# Mutating an antibody Fv against dynein light chain Tctex-type 1

The target is dynein light chain Tctex-type 1 from Spirurina: MMSDTYPVENSASHLVPLSQEVQTISKEALDNIIGNSPYWHVTTNQWSQQAVETITTNLVKLNKPYKYIVTCVIMQTNTGAGLSVSSTCYWDKATDLSFTVRWENKAVVTIVNVFAVAI

The starting binder is an antibody Fv: VH: EVQLVESGGGLVQPGGSLRLSCAASGFSFNFYIMSWVRQAPGKGLEWVSLIWVGGTAYYADSVKGRFIISRDNSKNTLYLQMNSLRAEDTAVYYCARINKKRNSLVWGQGTTVTVSS VL: DIQLTQSPSFLSASVGDRVTITCRASQGIDDFLAWYQQKPGKAPKLLIYGASNLHSGVPSRFSGSGSGTEFKLTISSLQPEDFATYYCQQGYDQTRWTFGQGTRLEIK

Co-folded model of the target and the binder:
Amino acid sequence: MMSDTYPVENSASHLVPLSQEVQTISKEALDNIIGNSPYWHVTTNQWSQQAVETITTNLVKLNKPYKYIVTCVIMQTNTGAGLSVSSTCYWDKATDLSFTVRWENKAVVTIVNVFAVAI
Amino acid sequence: EVQLVESGGGLVQPGGSLRLSCAASGFSFNFYIMSWVRQAPGKGLEWVSLIWVGGTAYYADSVKGRFIISRDNSKNTLYLQMNSLRAEDTAVYYCARINKKRNSLVWGQGTTVTVSS
Amino acid sequence: DIQLTQSPSFLSASVGDRVTITCRASQGIDDFLAWYQQKPGKAPKLLIYGASNLHSGVPSRFSGSGSGTEFKLTISSLQPEDFATYYCQQGYDQTRWTFGQGTRLEIK
């Protein structure tokens, strides 16, 4: 097993891991798009579309050398249905990354997947 | 601190056009749904329009087809293009940021539009 | 559209009085109700969100209650600076926000 040691104090304000940026950007987007809203069938498609656009736009602003693929699944929490989401890809494990962000309020569970493919 | 500063109000004749601007600062504009709310003299608050980050817009029936909301995310600026203005469009126009966690508004200072001959 | 009806439309009261303003929604809106105070010539100011949560910096004499279709804003001991018009606003409908017609509060 390869072990990388990172100093706890090494410039956390200047060197934010992409995983933390994805989490922060996705949470902020979903907080402001969905927030505390009830499930509303008329607007749910708009929520997911706005989420992927907002997240992608803000990831691009980080100026990191990646192409991004962003997906967003929104499911109403009180349907009694289970949710299982899986994904895979064939890519360069040395340089390419993937992240999953779970977000929820009383009405919905939202799953965001971000794939960062090195340029 | 959140600041929303409207401009572009003034006196205009019926049938005329006017473009309002709202300069936003103190928050990450690119995450927020933005809105216009108006208040005619001596009257209550009336929602006018809102626009999502990606540009999808919704309008009150009273302005649909005449007003166009838009945003420039690179300039942190919200716009309202008002065409075919009528006397009943006379109002103070407020820029507002939607807080979806609280389902409430953060308000600007307002700009006055007067439509009269 | 979700319509909000405030009562009373006008209220006159003395400093120190307990004042209650009611907002009724035309359909259930859970707790997605905000209250604003507006003084002449100024933008509205948020008082209460989520029906009952006091916004930061708002005096504790203000309180909100209710859910579903009926909501109340209460001022427990009216102060001279509370002279204003009060509005309720629903945020339940994602595409059409609406306000109550307002309640003008005058201090004797």

The site is largely helical. One stretch of the target runs from Ile25 to Ile34 and another from Thr43 to Lys61, joined by a loop that includes Asn36, Ser37, Pro38 and Trp40.

Binder residues carry the prefix H: for the heavy chain or L: for the light chain, and target residues have none. Numbering is sequential along each chain. Every structure and every effect on binding described here is computed, and none is measured. Each variant is built on, and compared with, the best design so far, called the working design.

## H:phenylalanine 31 to isoleucine and H:lysine 101 to glycine

Predicted affinity is far lower with this pair. In the starting design, H:Phe31 in CDR-H1 lies across both helical stretches, touching Ile25, Glu28, Ala29, Thr54 and Asn58. H:Lys101 in CDR-H3 forms a salt bridge with Asp31. The variant gives up both the ring and the charge, and it cannot be placed reliably on the target, so we cannot tell which loss matters more.

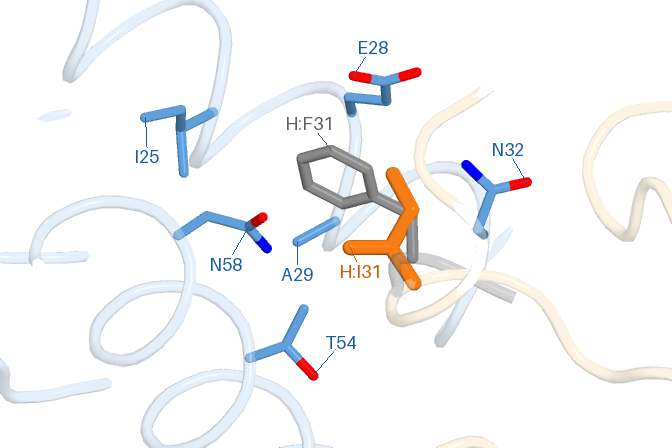
H:phenylalanine 31 to isoleucine near Ile25, Ala29 and Thr54, with the old side chain gray, the new one orange and target residues blue. Here and below, any dashes link polar atoms that lie close in one sampled model; the description keeps to bonds found in a majority of the models.

## H:phenylalanine 31 to leucine and H:lysine 100 to methionine

The modelled interface deteriorates sharply. H:Lys100, in CDR-H3, normally runs along Asn32, Ile33 and Ile34, with a hydrogen bond to Ser37 and a backbone-to-backbone bond with Asn36. Methionine has a similar length but lacks the charged amine. No dependable binding geometry emerges, and either mutation could be responsible.

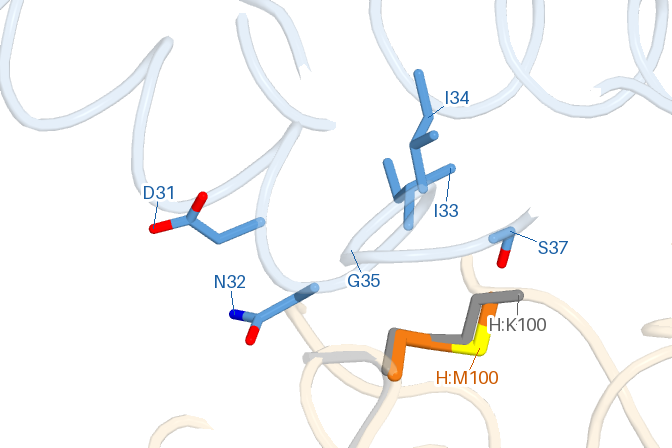
H:lysine 100 to methionine, with target residues Asp31 to Gly35 and Ser37.

## H:phenylalanine 31 to leucine

On its own, this mutation lowers predicted affinity. Leucine still touches Glu28 and Ala29, but no longer reaches Ile25, Thr54 or Asn58. New hydrogen bonds, from its backbone to Asn32 and from H:Asn30 to Asn58, do not make up the difference. Hydrophobicity alone seems insufficient where a broad ring spans two helices.

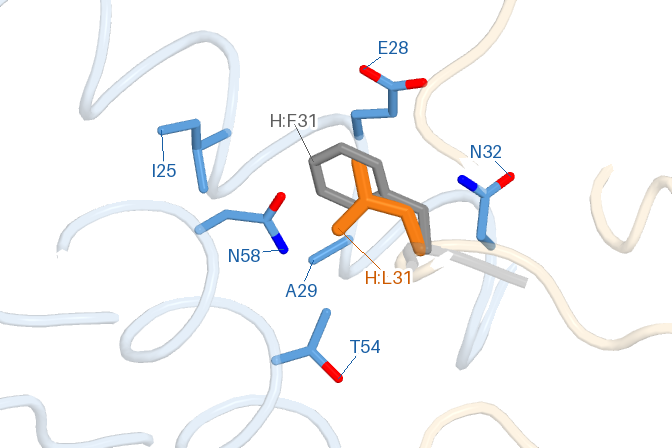
H:phenylalanine 31 to leucine, among Ile25, Glu28, Ala29, Thr54 and Asn58.

## H:threonine 56 to proline

Predicted affinity is essentially unchanged. H:Thr56 in CDR-H2 hydrogen-bonds to Gln46, whereas proline has no hydroxyl and only grazes Gln46 and Gln50. Elsewhere, H:Asn103 gains a bond to Asn36 as H:Lys100 loses one. The threonine bond appears dispensable, though the variant offers no advantage and is not kept.

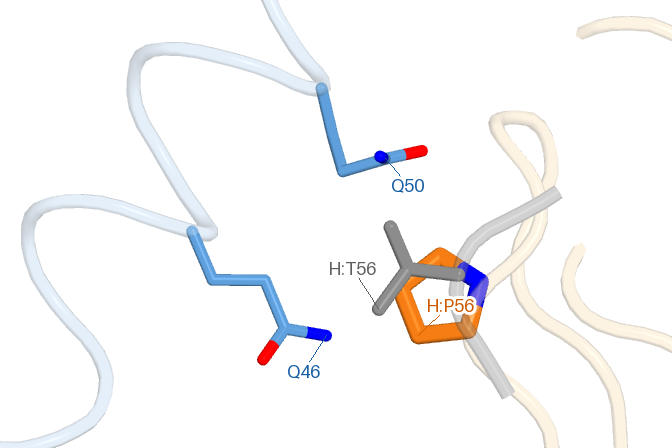
H:threonine 56 to proline, beside Gln46 and Gln50.

## L:tyrosine 92 to isoleucine

The modelled interface holds about level. L:Tyr92 in CDR-L3 rests against Pro38 and Trp40 in the target loop, and isoleucine keeps both partners. A bulky nonpolar side chain apparently serves here without being aromatic. The working design retains tyrosine.

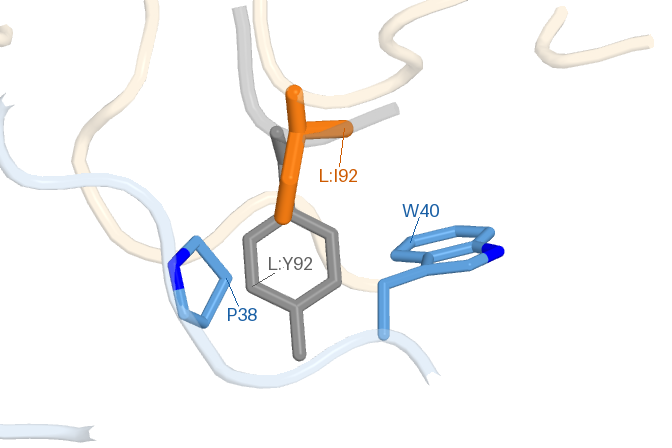
L:tyrosine 92 to isoleucine, next to Pro38 and Trp40.

## H:lysine 100 to arginine

This exchange makes little difference to predicted affinity. Arginine keeps the contact with Asn32 and the hydrogen bond to Ser37. It loses the contact with Ile34 and the backbone bond with Asn36, but bonds to the backbone of Ile33. Either long, positive side chain seems able to serve this polar stretch, and lysine stays.

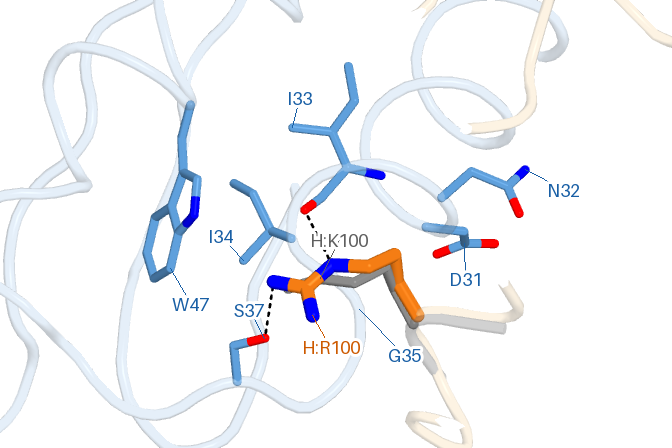
H:lysine 100 to arginine, with Asn32, Ile33, Ile34 and Ser37.

## H:isoleucine 33 to asparagine and H:lysine 100 to tyrosine

Together these give a lower predicted affinity. H:Ile33 in CDR-H1 only brushes Asn32, and asparagine adds a hydrogen bond to Gln50. H:Tyr100 holds on to Ile33 and the Asn36 backbone, but loses Asn32, Ile34 and the bond to Ser37. A rigid ring may follow this surface less well than lysine, although neither mutation is tested alone.

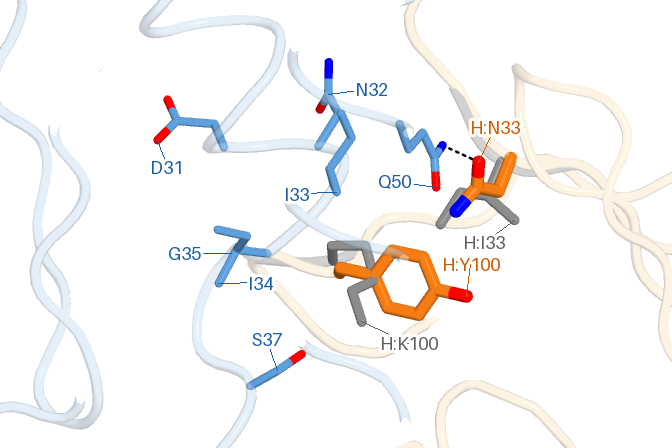
H:isoleucine 33 to asparagine and H:lysine 100 to tyrosine, with Asn32, Ile33, Ser37 and Gln50.

## H:glycine 54 to methionine

The modelled interface improves. H:Gly54 in CDR-H2 offers only a backbone hydrogen bond to Gln50. Methionine preserves that bond and lays its side chain against Gln50 and Glu53, while H:Asn30 gains a bond to Asn58. The benefit probably comes from covering helix surface that glycine leaves bare, since even polar residues have carbon chains to lean on. This variant becomes the working design.

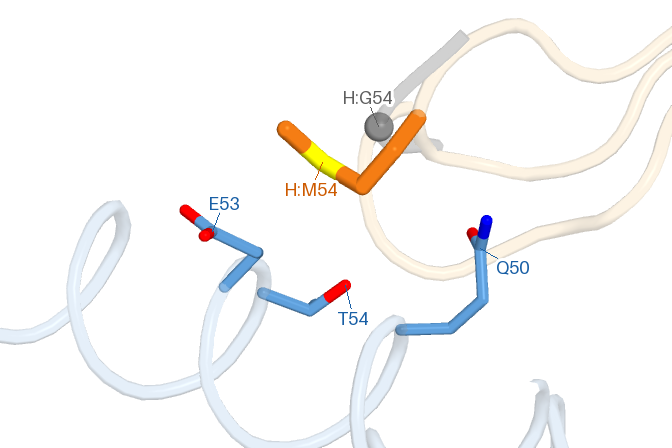
H:glycine 54 to methionine, beside Gln50, Glu53 and Thr54.

## H:phenylalanine 31 to histidine and H:valine 53 to serine

Predicted affinity drops steeply. In the working design, H:Val53 in CDR-H2 touches Thr54, which H:Phe31 also contacts. Both replacements are smaller and more polar, so they may weaken a shared nonpolar patch. That remains conjecture, because the predicted arrangement is too uncertain to read contacts from.

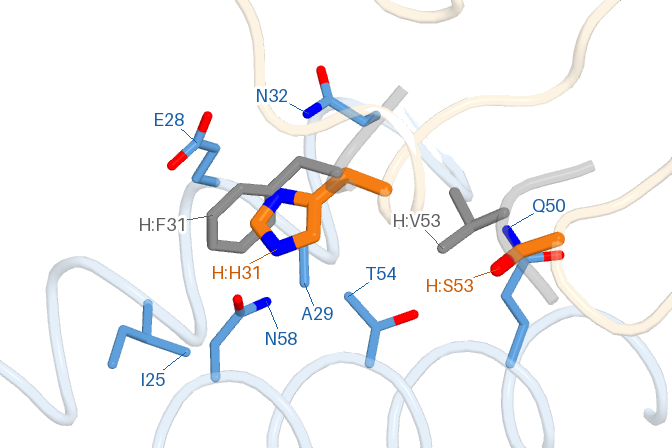
H:phenylalanine 31 to histidine and H:valine 53 to serine, with Ile25, Ala29, Gln50 and Thr54.

## H:phenylalanine 31 to leucine, with H:Met54 present

In this background, predicted affinity is much lower. Leucine again keeps Glu28 and Ala29 and bonds to Asn32 through its backbone, while losing Ile25, Thr54 and Asn58. H:Trp52 also loses contact with Gln46. Short reach is again the likely problem, though the contacts do not clearly explain the larger penalty.

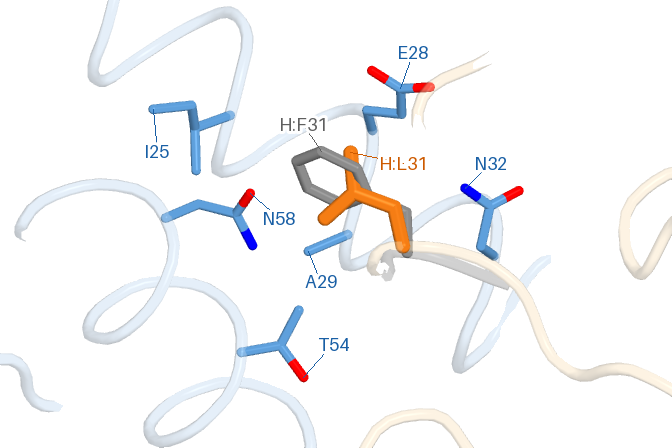
H:phenylalanine 31 to leucine, with Ile25, Ala29, Asn32 and Asn58.

## H:methionine 54 to histidine and L:phenylalanine 32 to tyrosine

With this pair, predicted affinity is higher. Histidine keeps methionine's interactions with Gln50 and Glu53, and adds hydrogen bonds to both the side chain and backbone of Thr54. Its polar ring can cover surface and bond at the same time. In CDR-L1, L:Tyr32 touches Asn36 as well as the Ser37 and Pro38 that phenylalanine reaches. H:Asn103 also gains a bond to the Asn36 backbone. Either mutation may contribute, and both enter the working design.

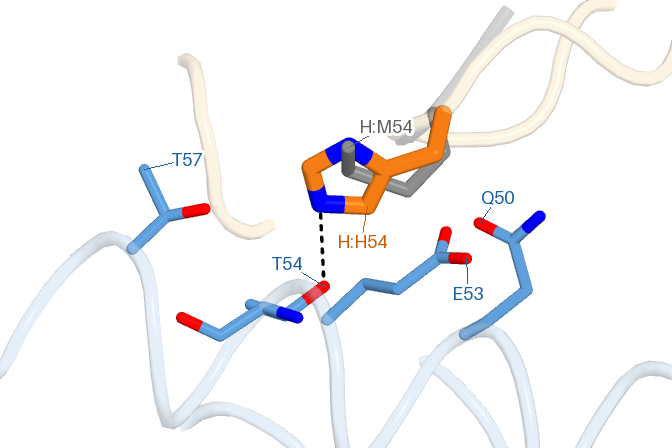
H:methionine 54 to histidine, with Gln50, Glu53, Thr54 and Thr57.

## H:isoleucine 33 to histidine and H:arginine 102 to lysine

These mutations improve the modelled interface. Where isoleucine makes only glancing contact, H:His33 sits against the target's Ile33 and hydrogen-bonds to its backbone. Neighbouring contacts shift: H:Val53 gains Ile33 and Gln50, while H:Trp52 loses Ile33 and H:Lys100 loses a bond to its backbone. Neither arginine nor lysine at H:102 in CDR-H3 touches the target consistently. Histidine is thus the more plausible cause, but it is not isolated. Both are carried forward.

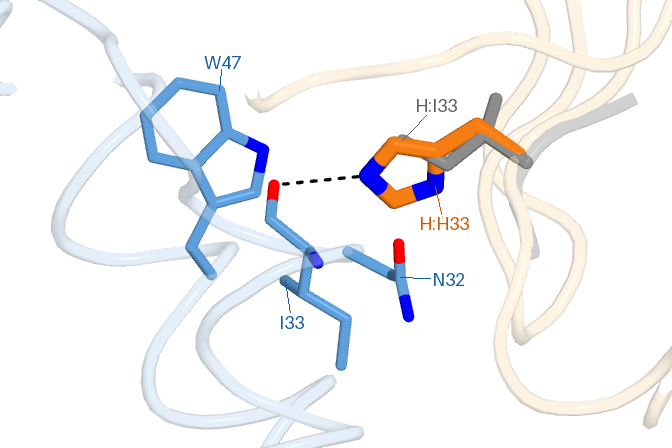
H:isoleucine 33 to histidine, near the target's Asn32, Ile33 and Trp47.

## H:lysine 100 to arginine and L:tyrosine 92 to threonine

The modelled interface deteriorates severely. Arginine retains Asn32 and the bonds to Asn36 and Ser37, but loses Ile33 and Ile34. The small, polar threonine lets go of Pro38 and Trp40 altogether. Since arginine alone is neutral in the starting design, suspicion falls on lost bulk at L:92, although the background has also changed.

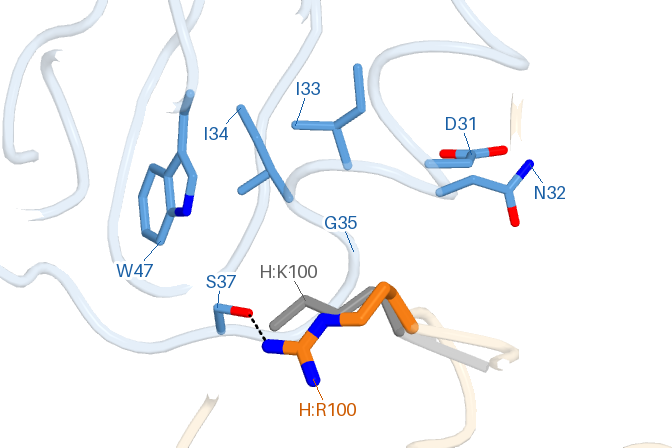
H:lysine 100 to arginine, alongside Asn32, Ile33, Ile34 and Ser37.

## H:phenylalanine 31 to leucine, with H:His33 and H:His54 present

Predicted affinity is lower than in the working design. Leucine touches only Glu28 and Ala29, and H:Asn30 loses its bond to Asn58. The nearby histidines do not appear to replace the phenylalanine's reach across the helices.

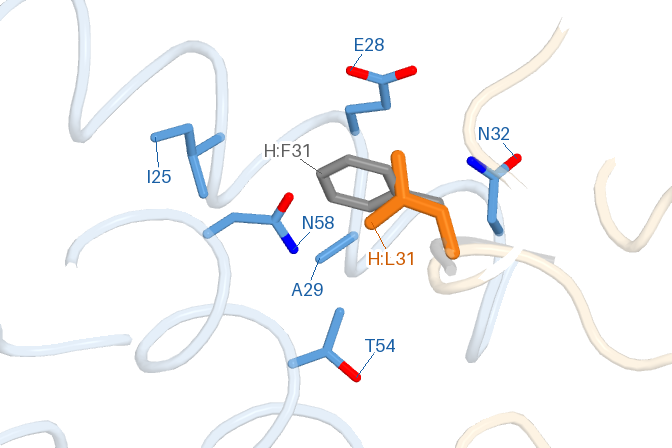
H:phenylalanine 31 to leucine, with Ile25, Glu28, Ala29 and Thr54.

## H:tyrosine 58 to valine and H:lysine 101 to arginine

The modelled interface deteriorates. H:Tyr58 in CDR-H2 hydrogen-bonds to Gln46 in the working design, whereas the short valine makes no lasting contact. H:Val53 and H:His54 also lose their backbone bonds to Gln50. Arginine preserves the salt bridge with Asp31, so a loosened CDR-H2 is the likelier explanation, though the two mutations cannot be separated.

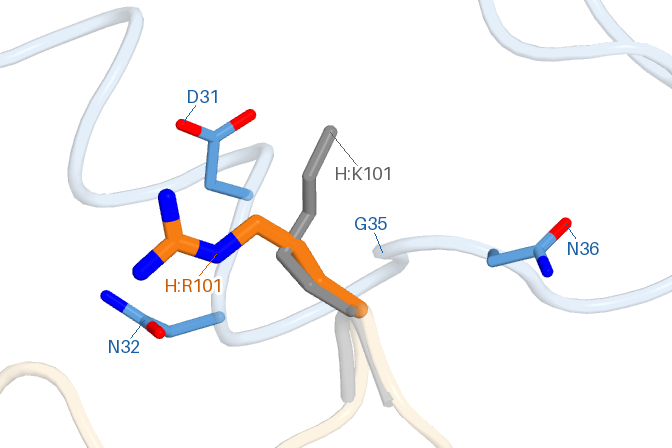
H:lysine 101 to arginine, with Asp31, Asn32, Gly35 and Asn36.

## The final design

The best design overall carries H:isoleucine 33 to histidine, H:glycine 54 to histidine, H:arginine 102 to lysine and L:phenylalanine 32 to tyrosine. Its interface is modelled with confidence, and its predicted affinity is far higher than that of the starting design.

Its sequence is: VH: EVQLVESGGGLVQPGGSLRLSCAASGFSFNFYHMSWVRQAPGKGLEWVSLIWVHGTAYYADSVKGRFIISRDNSKNTLYLQMNSLRAEDTAVYYCARINKKKNSLVWGQGTTVTVSS VL: DIQLTQSPSFLSASVGDRVTITCRASQGIDDYLAWYQQKPGKAPKLLIYGASNLHSGVPSRFSGSGSGTEFKLTISSLQPEDFATYYCQQGYDQTRWTFGQGTRLEIK

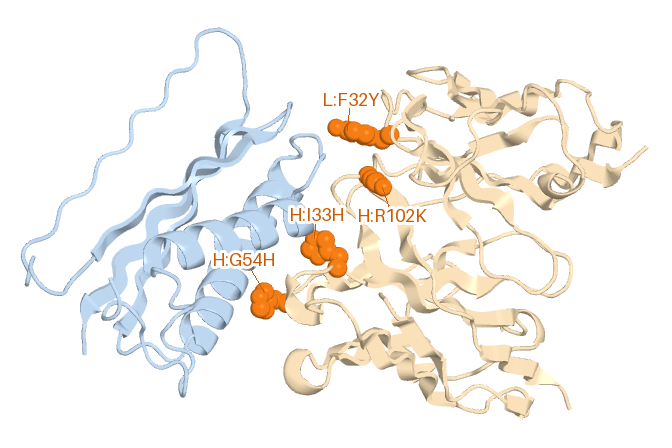
The final complex, with the target pale blue, the binder pale orange and side chains that differ from the start as orange spheres.

## What this target wants from a binder

The predictions most clearly favor phenylalanine at H:31, bridging the helices from Ile25 and Ala29 to Thr54 and Asn58. At H:54 they favor a substantial side chain that covers Gln50 and Glu53, with histidine also bonding to Thr54. H:Trp52, H:Val53 and H:Tyr58 complete the hold on that helix. Histidine at H:33 and tyrosine at L:32 belong to the best design, though each arrives with another mutation.

Long, positive side chains seem to suit H:100, beside Asn32 and Ser37, and H:101, opposite Asp31. L:92 appears to need bulk against Pro38 and Trp40, from either tyrosine or isoleucine. H:56 tolerates proline.

The predictions argue against smaller side chains at H:31. With less certainty, because the evidence comes from paired mutations, they also argue against removing the charge at H:100 or H:101 and shrinking H:53, H:58 or L:92 to serine, valine and threonine respectively.